# Reading a nanobody's interface with a RelE-family toxin

A tryptophan sits on a strand near the start of the target, a bacterial RelE-family toxin, just ahead of a helix that mixes leucines with charged residues. The binder is a nanobody.

Target: MRIKWLRQALLDLDEVESYIARDNPVAAIGVVTKIVKMVSVLEKQPGLGRPGRVPGSKELVIPDTPFIVPYRVKDGLVQVLRVYHTSRRWPDNI

Starting nanobody: QVQLQESGGGLVQAGGSLRLSCAASGSTSNIKIMGWYRQAPGKQRELLASIYGTVVLYYADSVKDRFTISRDNAKNTVYLQINSLKPEDTAVYYCNSIRRLSPDAFTEYWGQGTQVTVSS

This is the structural model for those sequences.
Amino acid sequence: MRIKWLRQALLDLDEVESYIARDNPVAAIGVVTKIVKMVSVLEKQPGLGRPGRVPGSKELVIPDTPFIVPYRVKDGLVQVLRVYHTSRRWPDNI
Amino acid sequence: QVQLQESGGGLVQAGGSLRLSCAASGSTSNIKIMGWYRQAPGKQRELLASIYGTVVLYYADSVKDRFTISRDNAKNTVYLQINSLKPEDTAVYYCNSIRRLSPDAFTEYWGQGTQVTVSS
């Protein structure tokens, strides 16, 4: 099952990189790479995430980071909805 | 301001290959997200591939295993290697980039496109 990063998820990923890069540019690219690699596993294992806060969604927990990746299966695609820091309030609209 | 210029299109026989290039110029320091789209006559624009820095984010099913996106950050240039071309790959190919202006604002840039024509 193919993975589609929705526009907001791409912008979230860029924000994660930029925030970390203020203090540690090498770590910023490392975290982004880890997020992208973990998300790519959903191509073969779309059920890997835990049930999400929004009905019909799942959440992929990124190991050793404070980030989670909400996603859904729709139109034959794994749609990546957001990249979210675990200490932030999840918005009601996706 | 960012300007995107595609190159490398042309006429090619089925089974052939092309390498498309997209050079970014202007205020390019914050450009991390770049991608390739195509649009055939009478069809909607289709996202083919996208890249964040040098990390590939996406390939469309229609082109997976035949197309490869890559990026030279030193030259602000993204490439699309398009192999095993088929007549249905005939389209105008567009480069796209997204630049974040602030936490809540972004700007999207498009090139003018390069024509790829695949003869049978």

Every structure and outcome here is computed, with nothing measured in a lab. Numbering runs sequentially along each chain, without an antibody scheme. Each step changes the best design so far and is compared with it. Changed residues always belong to the nanobody, and the partners they touch belong to the target.

## Step 1: R100L, F106L, E108W

Q: The starting design has no dependable placement, so CDR3's R100, F106 and E108 have no known partners. With R100L, F106L and E108W, is it predicted to bind more or less avidly?

A: Less avidly. Trading two charges for hydrophobic groups leaves the placement uncertain, so contacts cannot explain the loss.

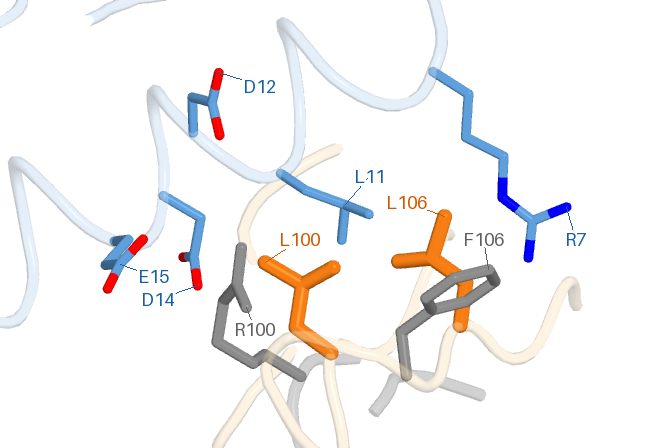
R100L and F106L near target R7, L11 and D14, with old side chains gray, new ones orange and target residues blue. Only one of the repeated predictions is pictured each time, with dashes for its possible hydrogen bonds; the text follows the consensus of the predictions, so the two can differ.

## Step 2: Y52I, R100H

Q: Neither Y52 in CDR2 nor R100 has established contacts. Predicted gain, loss or no change from Y52I and R100H?

A: Essentially no change. The smaller side chains bring no reliable docking, and the starting design stays.

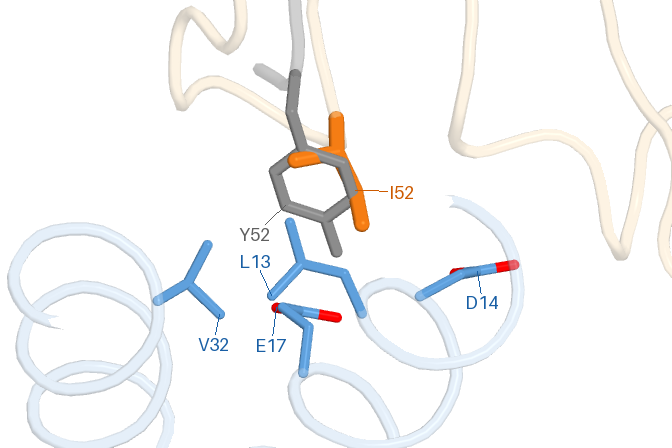
Y52I near target L13, D14, E17 and V32.

## Step 3: L57N, R100K

Q: CDR2's L57 also lacks known partners. True or false: L57N with R100K weakens predicted binding.

A: True, it weakens. Lysine preserves the positive charge and asparagine adds polarity, but without a trustworthy structure the cause is unclear.

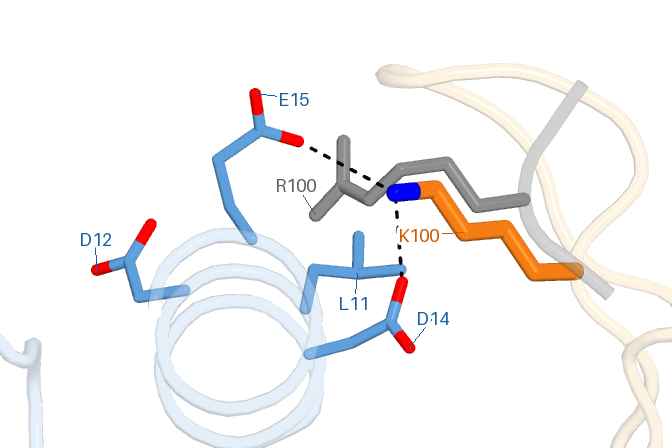
R100K near target L11, D14 and E15.

## Step 4: Y52Q, L57Q

Q: Y52 and L57 still have no defined contacts. Is the Y52Q, L57Q variant expected to bind more or less avidly?

A: Less avidly, and its placement remains unresolved. Two glutamines may leave CDR2 too little hydrophobic surface to bury.

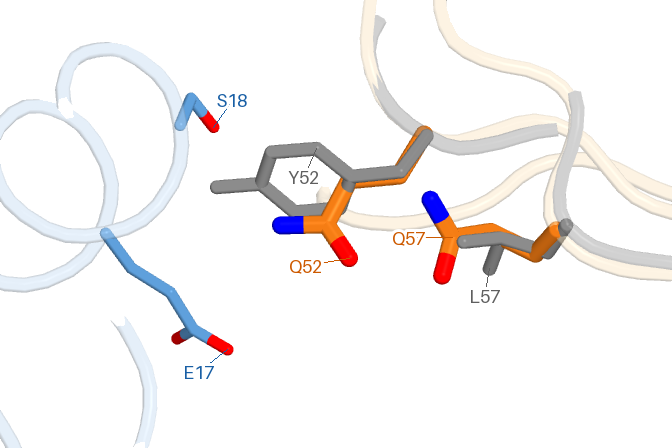
Y52Q and L57Q near target E17 and S18, with the old binder laid onto the new pose.

## Step 5: Y52F, Y59S

Q: CDR2's Y52 and Y59 have no assigned partners. Predicted gain, loss or no change from Y52F and Y59S?

A: Gain, and both changes carry forward. The nanobody now docks convincingly, with F52 against the target's L13, D14, E17 and V32, while S59 makes no lasting contact. A ring without a hydroxyl plausibly suits the leucine and valine, though the two changes are not separated.

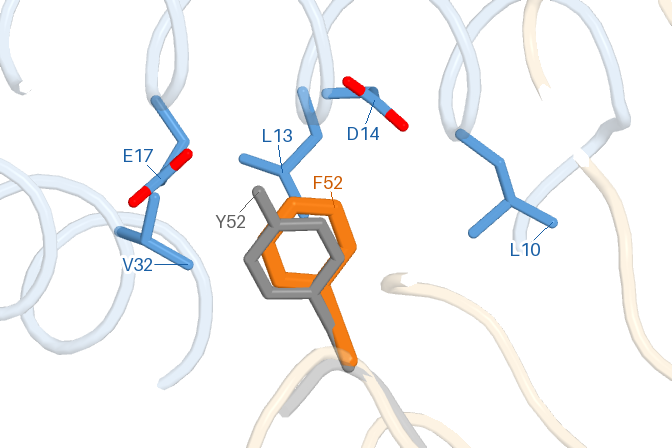
Y52F near target L13, D14, E17 and V32.

## Step 6: F52R, V56P, I98L

Q: F52 rests on L13, D14, E17 and V32, V56 grazes V36, and CDR3's I98 grazes R7. True or false: F52R, V56P and I98L weaken predicted binding.

A: True, by a wide margin, and reliable docking disappears. Arginine may suit the hydrophobic part of the patch poorly, or proline may distort CDR2.

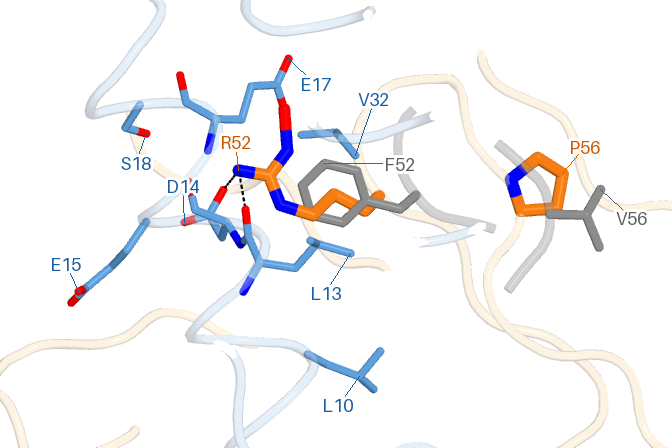
F52R and V56P near target L13, D14, E17 and V32.

## Step 7: F52Y, Y58R

Q: F52 holds the same patch, and CDR2's Y58 leans on R2. Do F52Y and Y58R give more or less avid predicted binding?

A: Far less avid, with no dependable placement. The restored hydroxyl may be costly to bury, and the new arginine could repel the target's R2.

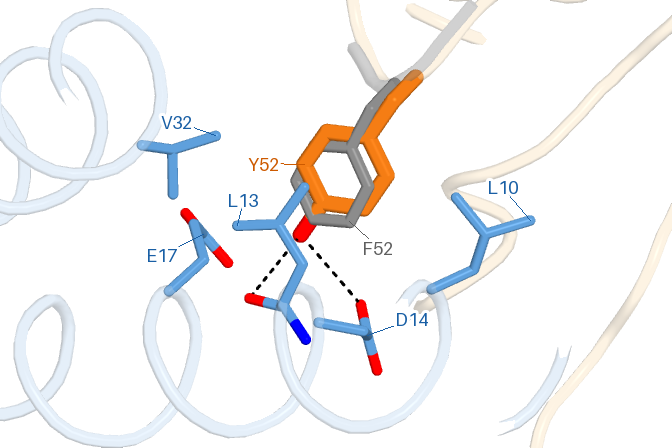
F52Y near target L13, D14, E17 and V32.

## Step 8: F52K, F106Q

Q: F52 covers its patch while F106 lies against R7 and L11. Predicted gain, loss or no change from F52K and F106Q?

A: A large loss, and docking becomes uncertain. Both rings give way to flexible polar chains, which probably cover the target's leucines poorly.

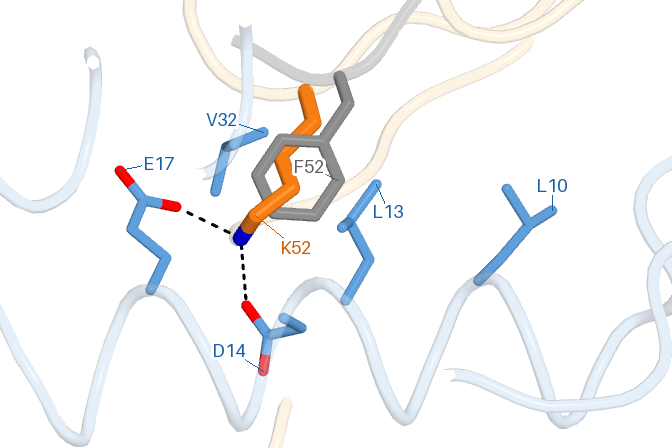
F52K near target L13, D14, E17 and V32.

## Step 9: F52Y, F106H

Q: The same two phenylalanines reach the target's L13 and L11, respectively. True or false: F52Y with F106H weakens predicted binding.

A: True, greatly, and the placement is again lost. Both replacements are aromatic but more polar, suggesting that a ring alone is insufficient at one or both positions.

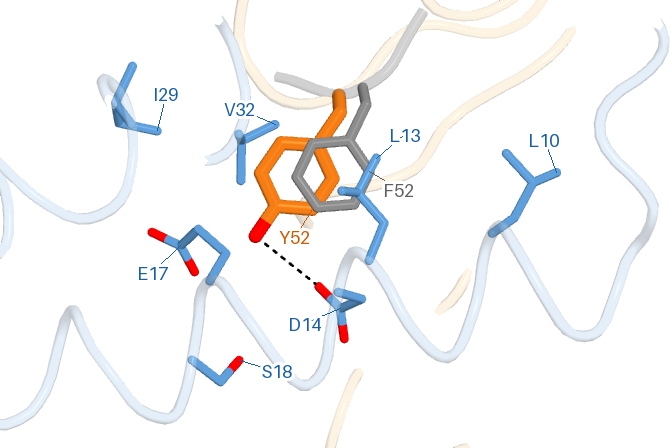
F52Y near target L13, D14, E17 and V32.

## Step 10: N30D, F52R

Q: CDR1's N30 brushes D14, which F52 also touches. Is the N30D, F52R variant predicted to bind more or less avidly?

A: Far less avidly, with no convincing placement. The new aspartate could repel the target's D14. Still, every loss of docking so far involves replacing F52, making that the common suspect.

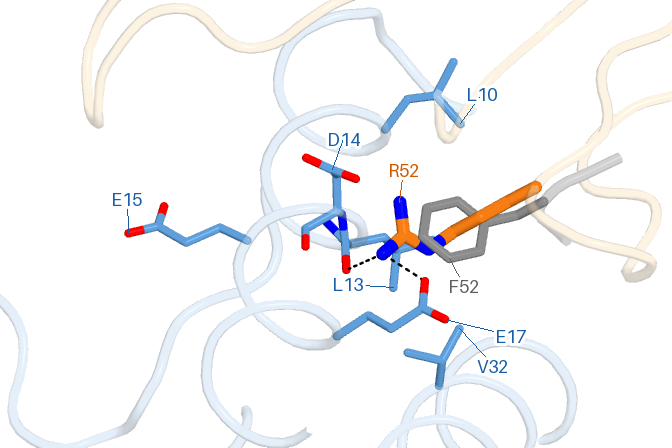
F52R near target L13, D14, E17 and V32.

## Step 11: V55I, Y58D

Q: In CDR2, V55 sits against V36 and Y58 against R2. Predicted gain, loss or no change from V55I and Y58D?

A: A large gain, and both carry forward. I55 spreads across V32, T33 and V36, while D58 meets W5 and hydrogen-bonds to its backbone. Wider hydrophobic coverage and a grip on the strand probably outweigh the hydrogen bond that the nanobody's K32 loses with D14's backbone.

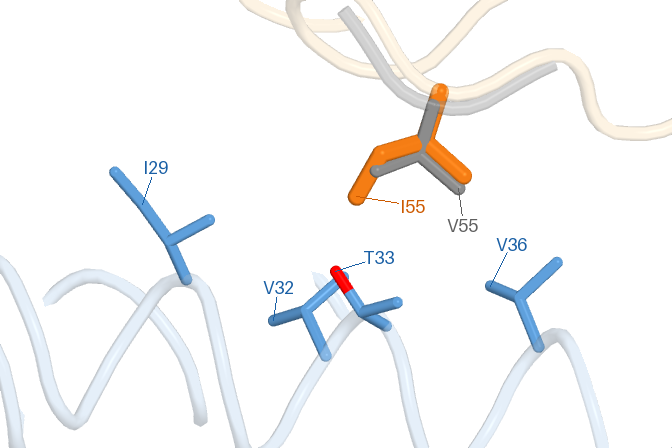
V55I near target V32, T33 and V36.

## Step 12: K32H, S59Y, T107I

Q: CDR1's K32 forms salt bridges with D14 and E17 and a hydrogen bond with S18. S59 grazes R2, and CDR3's T107 has no steady partner. True or false: K32H, S59Y and T107I weaken predicted binding.

A: False, it strengthens, and all three carry forward. H32 hydrogen-bonds to D14, Y59 brushes R2 and I3, and I107 has no regular contact. The nanobody's framework K64 settles against R2 despite their like charges. These contacts do not readily explain the gain, but Y59's return shows that this design docks without the serine.

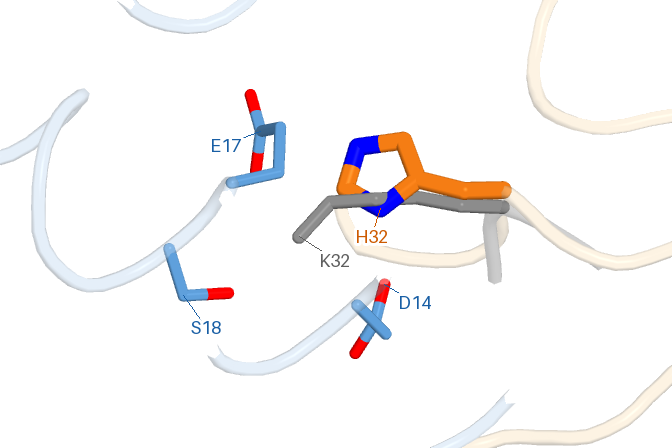
K32H near target D14, E17 and S18.

## Step 13: F52W, I98A

Q: F52 still meets L13, D14, E17 and V32, while I98 now grazes L11. Do F52W and I98A give more or less avid predicted binding?

A: Far less avid. W52 adds I29 and hydrogen-bonds to D14, and A98 contacts R7, but H32 loses its hydrogen bond to D14. The bulkier ring may disturb its neighbors, or alanine may leave CDR3 poorly supported.

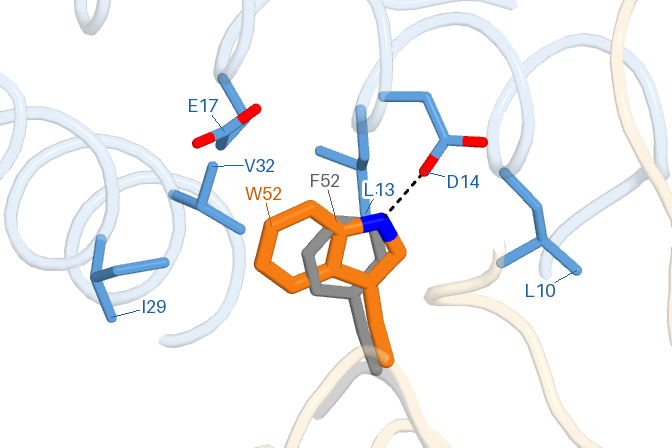
F52W near target L13, D14, E17, I29 and V32.

## Step 14: F52W, I98A, R99T

Q: F52 and I98 start from those same contacts, and CDR3's R99 has no steady partner. Predicted gain, loss or no change from F52W, I98A and R99T?

A: A large loss. W52 again reaches I29 and bonds to D14, while A98 and T99 touch only lightly. The nanobody's Y37 gains a hydrogen bond to R7, but R100 loses its salt bridge with D14 and hydrogen bond to S18, which may matter more.

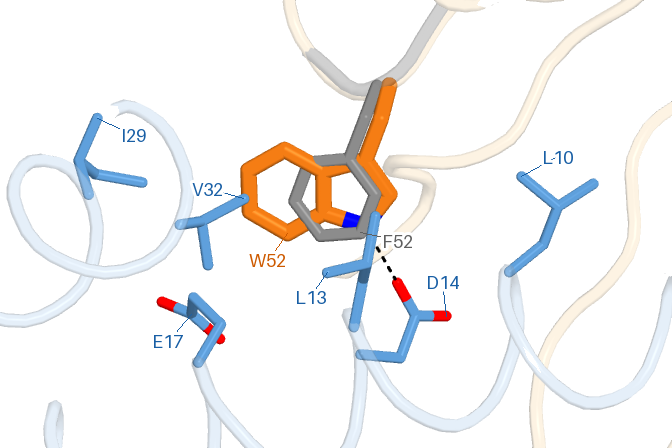
F52W near target L13, D14, E17, I29 and V32.

## Step 15: F52W, R100G

Q: F52 fills its patch, while R100 lies along L11, D14 and E15, forming a salt bridge with D14 and a hydrogen bond with S18. True or false: F52W with R100G weakens predicted binding.

A: True, it weakens. G100 merely skims L11, and H32's hydrogen bond to D14 goes. W52's own bond to D14 may partly compensate for the missing arginine.

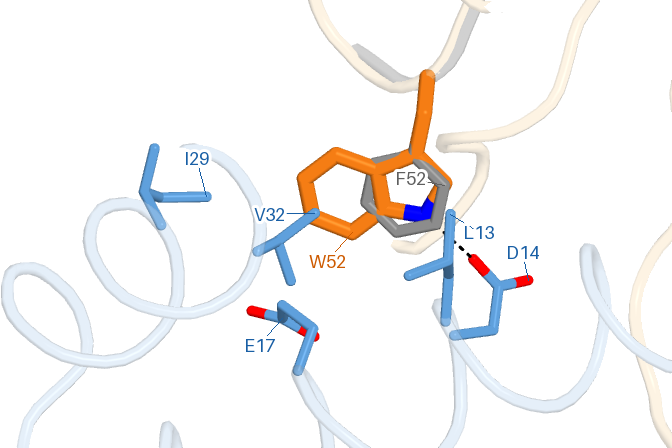
F52W near target L13, D14, E17, I29 and V32.

## Step 16: I33L, F106Y

Q: CDR1's I33 rests on L10, and F106 on R7 and L11. Is the I33L, F106Y variant expected to bind more or less avidly?

A: Far less avidly. L33 keeps L10, but Y106 loses R7. H32 switches its hydrogen bond from D14 to E17, and R100 releases S18. Even conservative changes apparently unsettle the fit along this helix.

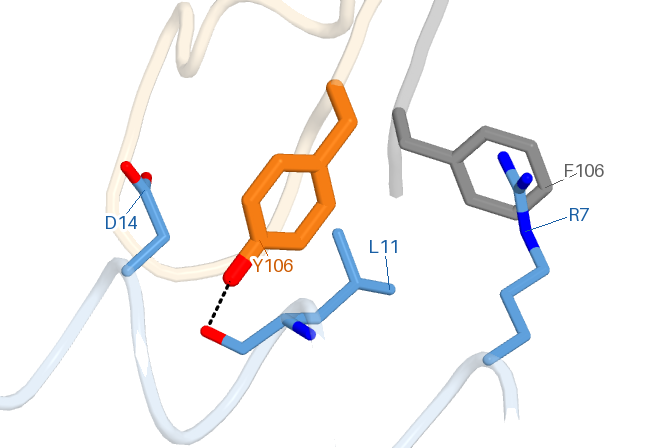
F106Y near target R7, L11 and D14.

## Step 17: R99T, R100G

Q: R99 has no steady partner, whereas R100 engages L11, D14, E15 and S18. Predicted gain, loss or no change from R99T and R100G?

A: A large loss. T99 finds no partner, and G100 only brushes L11 and D14. The nanobody's K64 gains a salt bridge with E43, seemingly too little to replace R100's charge and reach.

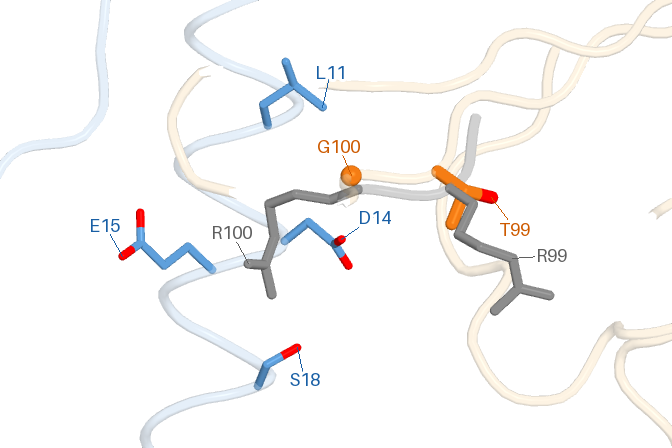
R99T and R100G near target L11, D14, E15 and S18.

## Step 18: I33L, F106L

Q: I33 contacts L10, and F106 spans R7 and L11. True or false: I33L with F106L weakens predicted binding.

A: True, greatly. L33 keeps L10, but L106 holds only L11. H32 loses its bond to D14, and R100 no longer lies snugly against L11 and D14. Leucine may lack the flat face to cover R7, though I33L could share the blame.

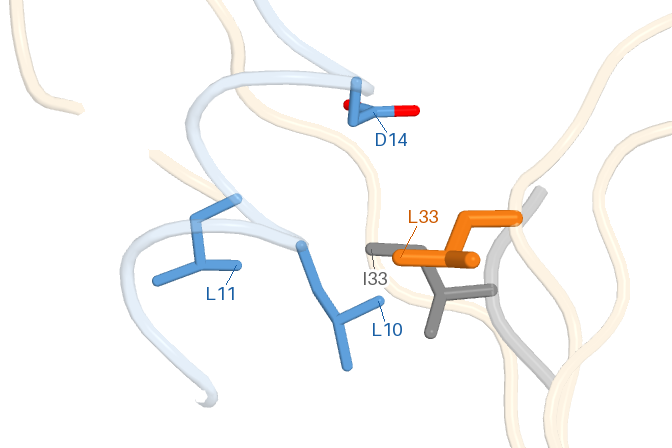
I33L near target L10, L11 and D14.

## Step 19: I33V, F106L, E108G

Q: I33 touches L10, F106 touches R7 and L11, and E108 forms a salt bridge with R7. Do I33V, F106L and E108G give more or less avid predicted binding?

A: Far less avid. V33 meets L10 and D14, but L106 and G108 make no lasting contact, and the nanobody shifts on the target. Losing both holds on R7 probably frees that side of CDR3.

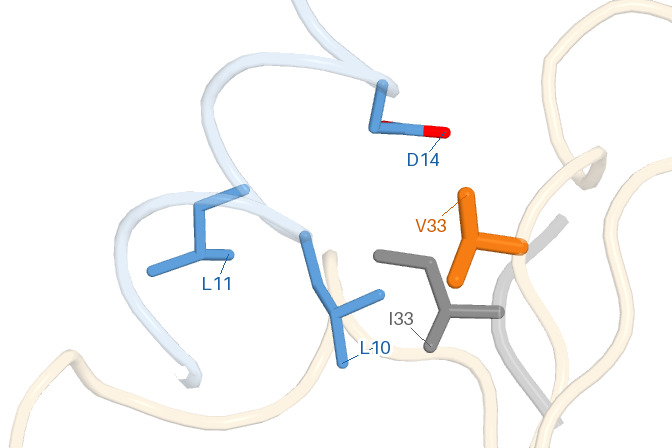
I33V near target L10, L11 and D14.

## What this target wants

The best design overall comes from step 12. It carries K32H, Y52F, V55I, Y58D and T107I, and is predicted to bind far better than the start, through a confidently modelled interface.

Final nanobody: QVQLQESGGGLVQAGGSLRLSCAASGSTSNIHIMGWYRQAPGKQRELLASIFGTIVLDYADSVKDRFTISRDNAKNTVYLQINSLKPEDTAVYYCNSIRRLSPDAFIEYWGQGTQVTVSS

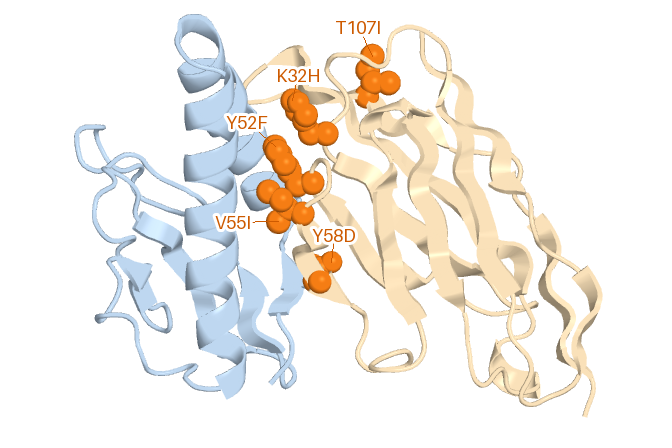
The whole final complex, with the target pale blue, the binder pale orange and side chains that differ from the start as orange spheres.

The predictions favor a hydrophobic center: phenylalanine at nanobody position 52 against the target's L13 and V32, isoleucine at 55 across V32, T33 and V36, isoleucine at 33 on L10, and leucine at 57 against W5 and V36. Beside these, aspartate at 58 bonds to W5's backbone.

Along the target's helix, they favor histidine at 32 and arginine at 100 to engage D14, with phenylalanine at 106 and glutamate at 108 holding R7.

They disfavor polar, charged or bulkier replacements for F52, glycine at 100, and variants that give up F106's contact with R7. Because every step combines changes, these preferences are inferences about individual positions.